# Designing a minibinder against 4a-hydroxytetrahydrobiopterin dehydratase

The target was 4a-hydroxytetrahydrobiopterin dehydratase from Gammaproteobacteria.

Target sequence: MQLPTIHESWRLERNATGLARQFSFESYSQTRRFLDALADLSEREGYYPNLNFNRTQVNVGIEADAKTLGSKEYGFAAQTDTLISDRLVDEGE

Starting binder sequence: GKKRVRLKFNPDDDDDDEYMILVYLKKNGKPVKMKIIEATGGEATVEYDDEDDEYEAVFTITPVQ

Predicted structure:
Amino acid sequence: MQLPTIHESWRLERNATGLARQFSFESYSQTRRFLDALADLSEREGYYPNLNFNRTQVNVGIEADAKTLGSKEYGFAAQTDTLISDRLVDEGE
Amino acid sequence: GKKRVRLKFNPDDDDDDEYMILVYLKKNGKPVKMKIIEATGGEATVEYDDEDDEYEAVFTITPVQ
Repeated sequence: MQLPTIHESWRLERNATGLARQFSFESYSQTRRFLDALADLSEREGYYPNLNFNRTQVNVGIEADAKTLGSKEYGFAAQTDTLISDRLVDEGE
Repeated sequence: GKKRVRLKFNPDDDDDDEYMILVYLKKNGKPVKMKIIEATGGEATVEYDDEDDEYEAVFTITPVQ
């Protein structure tokens, strides 16, 4: 069974039970828009990641419910990856 | 009904610094809702609906420079 493709910056953590990626932004406005988009994604998917952030950086942590990472977790990571592309398009106006 | 939580997180904040507050609502140890709010100064009041007193609220507070 093939898992969804995720960005190369995602790292395995917590004895391979979690995925983590740091997203970096040029401004608070970009960071806030990403966080808002991530909140919307989380609500749509019924899954909420762990977050640690400051004005320009967001660390997103995804932990497996079943103690192993599967398509649900990789799927959420892949959807998170798309949020920066969508946000950049909006700022290109 | 509604719950109201008063956070006091920087008692020495004389400069009215701004903060982002991430609010997680958890049910049975699992996050089921999150929201992001902004606060000025070292305290904030957060409201959320908790129909059956079933949520644990977890807050992450980050300075905005």

All structures and effects on binding described here were predicted by computation, and none was measured.

Round 1. M20->F and L22->M changed the binder's second strand, where M20 had packed against target Y28, L35 and F53, and L22 against target L51 and F53. The design ranked lower than the start and had no reliable predicted pose. Both substitutions kept hydrophobic character, so shape may have been the problem, though neither could be singled out.

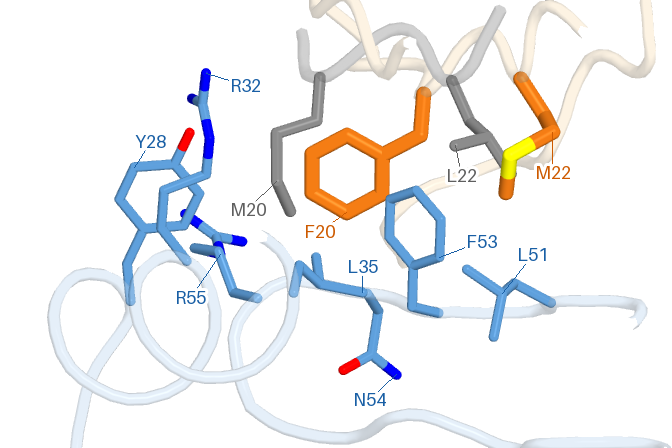
M20->F and L22->M near target Y28, L35, L51 and F53, with old side chains gray, new ones orange and target residues blue. In every panel, a dashed line is a polar contact in that particular model; the discussion ignores those that don't recur across predictions.

Round 2. K33->A and E38->K were made in the third strand. K33 had only grazed target E43 and Y48, while E38 had packed against and hydrogen-bonded to target Y28 and formed a salt bridge with R32. The ranking was about level, so the start remained the running best. K38 merely brushed R32, and binder V64 lost contact with target R55. A new backbone hydrogen bond between binder M34 and target E43 may have offset these losses.

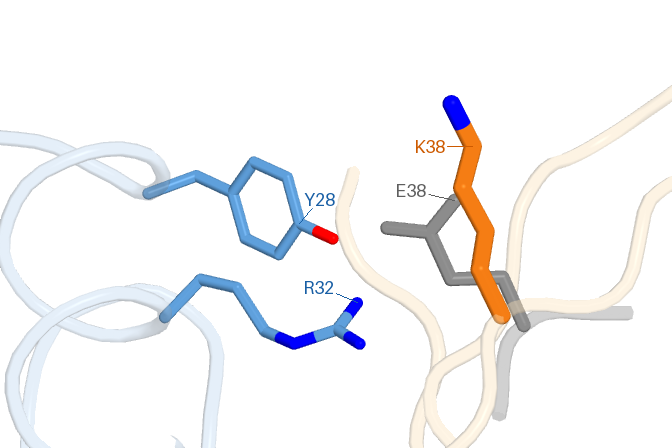
E38->K beside target Y28 and R32.

Round 3. Y24->W replaced a second-strand tyrosine that had hydrogen-bonded to the backbone of P49, in a target loop. This variant ranked lower, with no dependable pose. Tryptophan is bulkier and holds its hydrogen-bond donor in a different place, so it probably could not reproduce the tyrosine's bond.

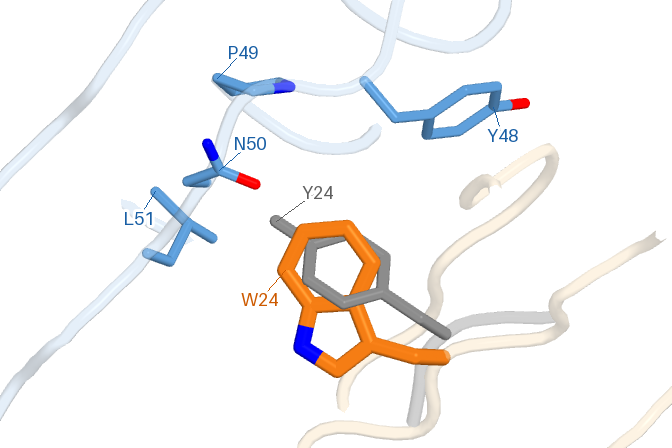
Y24->W beside target Y48, P49, N50 and L51.

Round 4. M20->L and E38->D shortened two side chains: the methionine touching target Y28, L35 and F53, and the glutamate bound to target Y28 and R32. The pair ranked higher and became the running best. L20 packed against Y28, R32 and F53, D38 kept the hydrogen bond and salt bridge, and binder M34 gained the backbone bond to target E43. Shorter, less flexible side chains may have fitted more snugly against this target helix, but their separate contributions were unknown.

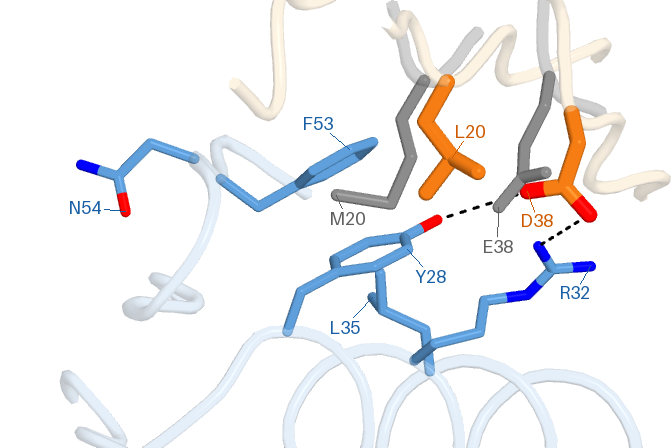
M20->L and E38->D near target Y28, R32, L35 and F53.

Round 5. I36->T put a smaller, polar residue in the third strand, where isoleucine had packed against R32 and L35 of the target helix. It ranked lower. T36 hydrogen-bonded to target R32 and D36, and binder K30 gained a salt bridge with target D65, but the isoleucine's packing and the binder's M34 backbone bond disappeared. Polar groups give up bonds to water when they pair, so the new contacts probably did not repay the lost hydrophobic burial.

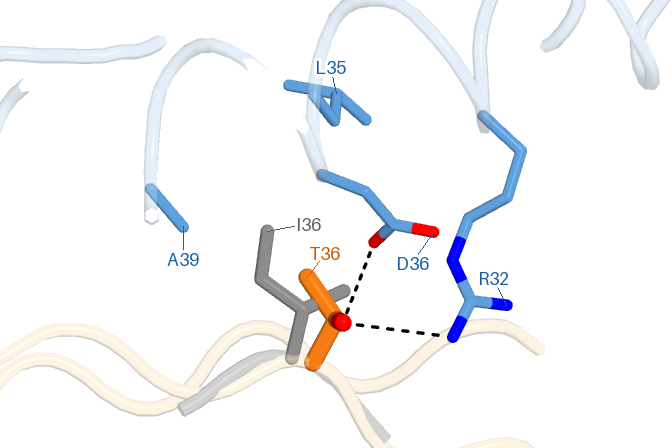
I36->T near target R32, L35, D36 and A39.

Round 6. K33->F and T62->D replaced the lysine that skimmed target E43 and Y48 and a fifth-strand threonine that rested on target F53. The result ranked far lower, and no trustworthy pose emerged. Burying a charge against F53 could have been costly, although this round alone could not separate the substitutions.

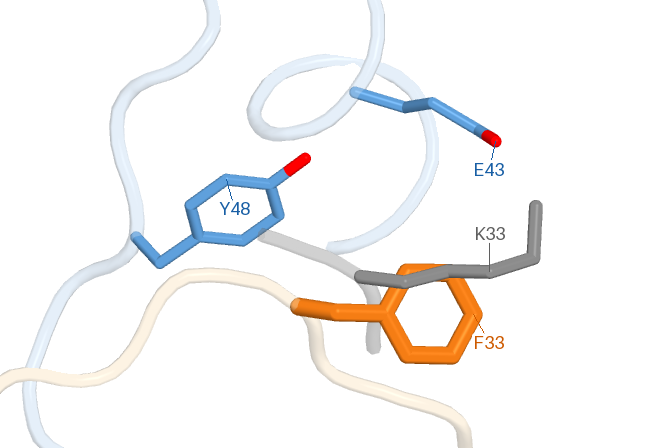
K33->F near target E43 and Y48.

Round 7. Y24->F came with T60->K. Y24 had packed against target Y48 and bonded to the P49 backbone, whereas T60, in the fifth strand, had no lasting target contact. The design ranked far lower and could not be placed reliably on the target. Loss of the tyrosine hydroxyl was a plausible cause, but the lysine complicated that reading.

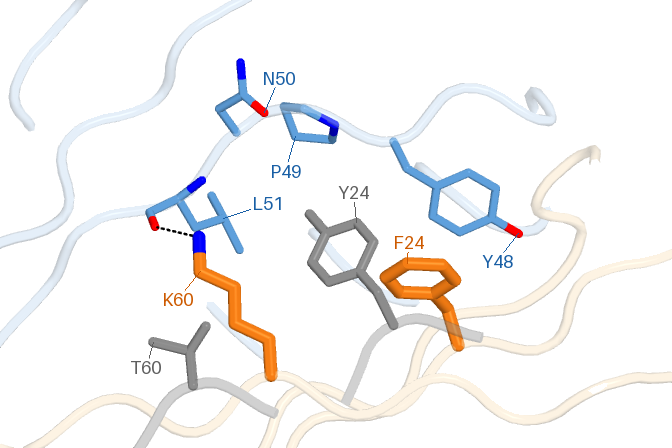
Y24->F and T60->K near target Y48, P49, N50 and L51.

Round 8. Y24->F was made alone, removing just the hydroxyl from the residue that met target Y48 and P49. It too ranked far lower, without a reliable pose, so this substitution was enough to account for round 7. Together with round 3, it suggested that the position needed a precisely placed hydroxyl as well as an aromatic ring.

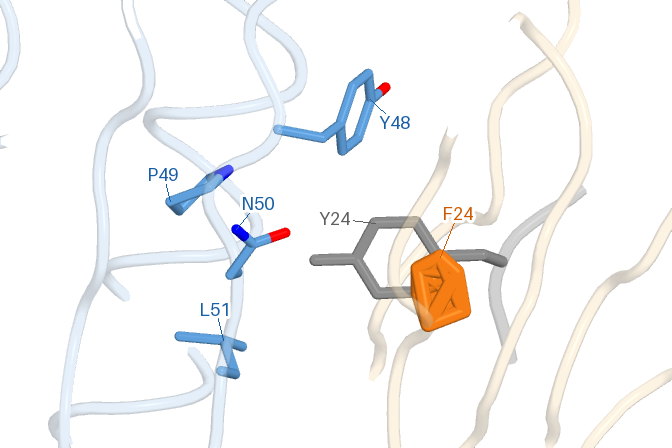
Y24->F beside target Y48, P49, N50 and L51.

Round 9. K33->F was paired with T62->S, at the positions that had brushed target E43 and Y48 and packed against target F53, respectively. The pair ranked lower. F33 made only glancing contact, while S62 kept the packing and hydrogen-bonded to the F53 backbone, so the contacts did not explain the drop. Round 6 differed only in having aspartate at binder position 62, which implicated that residue in its steeper fall.

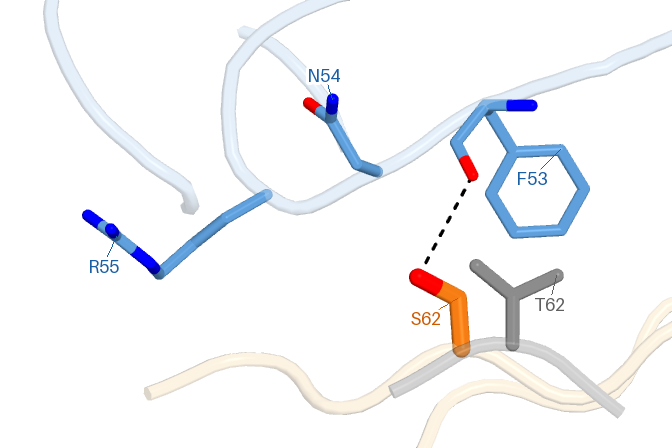
T62->S near target F53, N54 and R55.

Round 10. L22->F and V32->P altered the leucine lying against target L51 and F53 and a third-strand valine whose backbone bonded to target Y48. This combination ranked far lower and yielded no credible pose. Proline lacks a backbone NH and tends to disrupt strands, while phenylalanine may have crowded the leucine's site. Either could have been responsible.

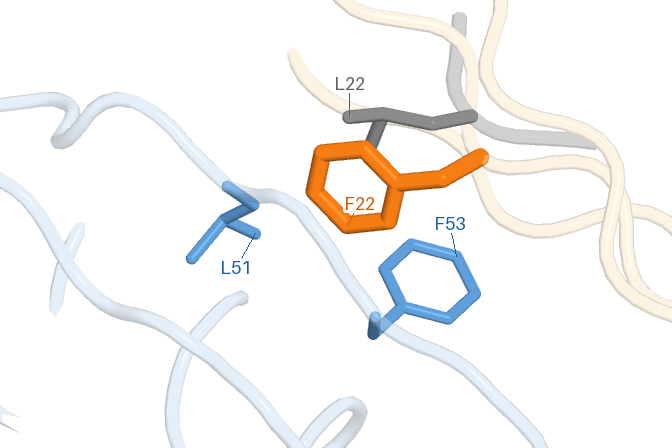
L22->F beside target L51 and F53.

Round 11. L20->D and K33->E introduced two acids, replacing the leucine against target Y28, R32 and F53 and the lysine that grazed target E43 and Y48. The ranking hardly moved, and neither was kept. D20 left F53 but hydrogen-bonded to Y28 and formed a salt bridge with R32. Binder Y24, P31 and T60 gained contacts, while binder L22, V32 and M34 each lost one. The interface seemed to have traded one arrangement for a comparable one.

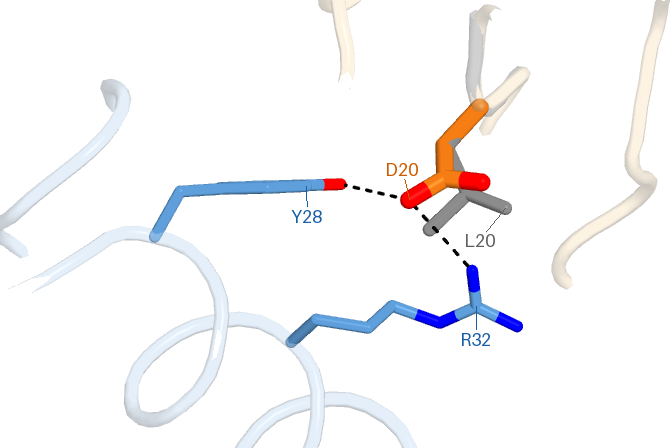
L20->D near target Y28 and R32, with the old binder laid onto the new pose.

Round 12. M34->L replaced a third-strand methionine that had packed against target A39, Y48 and L51 and made a backbone bond with E43. The variant ranked lower. L34 retained only the Y48 contact, suggesting that the shorter, branched side chain bridged the target's helix and strand less well.

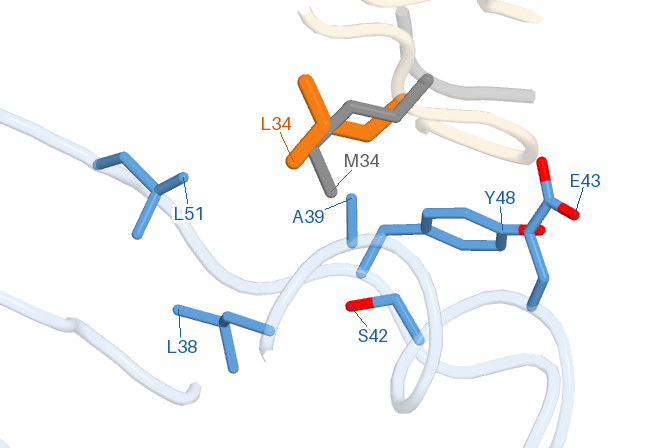
M34->L among target A39, E43, Y48 and L51.

Round 13. T62->I made the binder residue on target F53 larger and nonpolar. It ranked about the same and was not carried forward. I62 packed against both F53 and N54, and binder Y24, K30 and T60 added contacts. However, binder P31 left target Y48 and the M34 backbone bond vanished, so gains and losses may have cancelled.

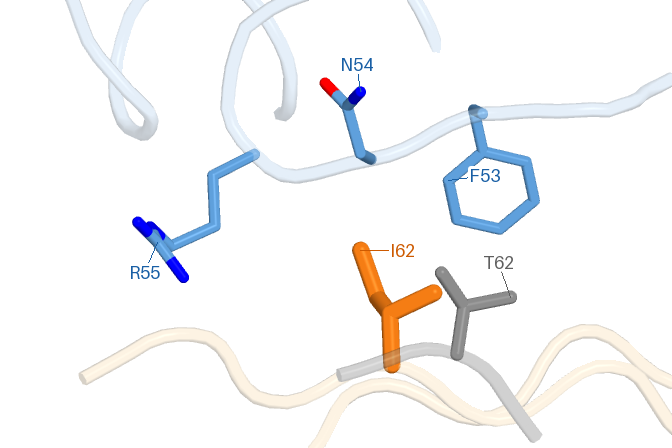
T62->I near target F53, N54 and R55.

Round 14. Q65->S shortened the binder's last residue, which sat in a loop and scarcely reached target R55. This design ranked higher and took over as the running best. S65 was just as peripheral, and binder I36 lost its packing against target R32, so the contacts offered no explanation for the gain.

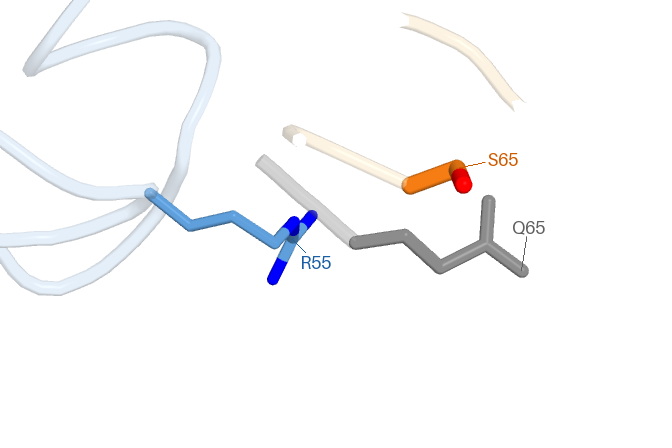
Q65->S beside target R55.

Round 15. M34->L and T62->S were combined, replacing the methionine that engaged target A39, E43, Y48 and L51 and the threonine on target F53. The design roughly tied with the running best, which stayed in place. L34 touched A39 and Y48 but lost L51 and the E43 bond, while S62 added a hydrogen bond to the F53 backbone. Serine may have compensated for leucine, though the binder also differed from round 12 in carrying S65.

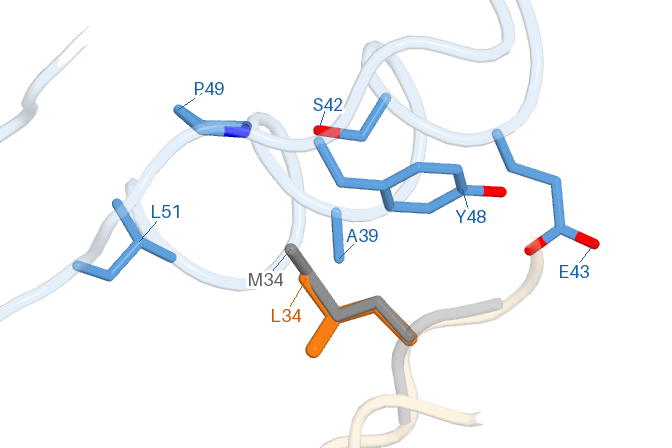
M34->L among target A39, E43, Y48 and L51.

Round 16. T60->K and T62->S changed two fifth-strand threonines, the first without a steady partner and the second resting on target F53. The pair ranked higher and became the running best. K60 hydrogen-bonded to target N50 and the L51 backbone, while S62 simply packed against F53. Lysine's length probably let it reach polar groups that threonine could not, but neither substitution was tested alone.

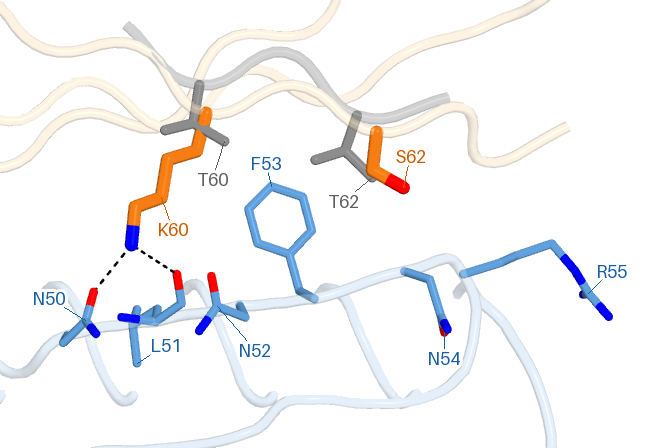
T60->K and T62->S along target N50, L51, N52 and F53.

The design from round 16 was the best overall. Carrying M20->L, E38->D, T60->K, T62->S and Q65->S, it ranked far higher than the start and had a confidently predicted interface.

Final binder sequence: GKKRVRLKFNPDDDDDDEYLILVYLKKNGKPVKMKIIDATGGEATVEYDDEDDEYEAVFKISPVS

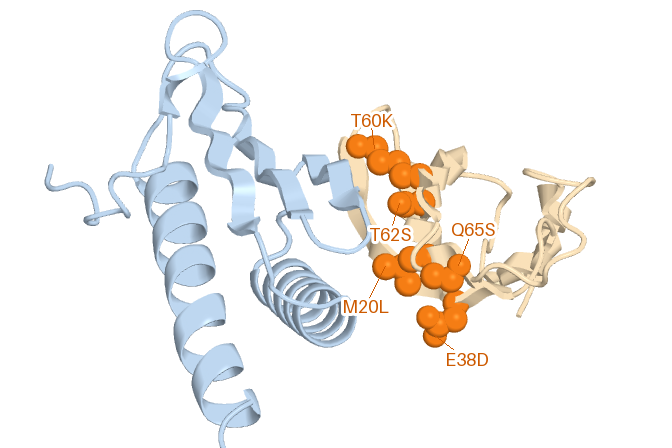
The final complex, with the target pale blue, the binder pale orange and side chains that differ from the start as orange spheres.

The predictions favored a binder with a hydrophobic center: L22 against target L51 and F53, M34 spanning target A39, Y48 and L51, and I36 on target L35. The clearest requirement was tyrosine at binder position 24, which finally packed against target Y48 and P49 and bonded to the P49 and L51 backbone. Binder P31 and the V32 backbone also held target Y48.

Around that center, the favored design placed L20 against target R32 and F53, D38 opposite target R32, V64 on target Y28 and K30 opposite target D65. It also used a long hydrogen-bond donor at binder position 60 to reach target N50 and L51, an uncharged residue at 62 and serine at 65. Binder positions 20 and 38 tolerated changes of charge in paired substitutions.

The predictions argued against replacing binder Y24, putting threonine at 36 or aspartate at 62, and, less consistently, using leucine at 34. Phenylalanine at binder position 20, 22 or 33, methionine at 22 and proline at 32 appeared only in lower-ranking pairs, so they remained suspects without individual proof.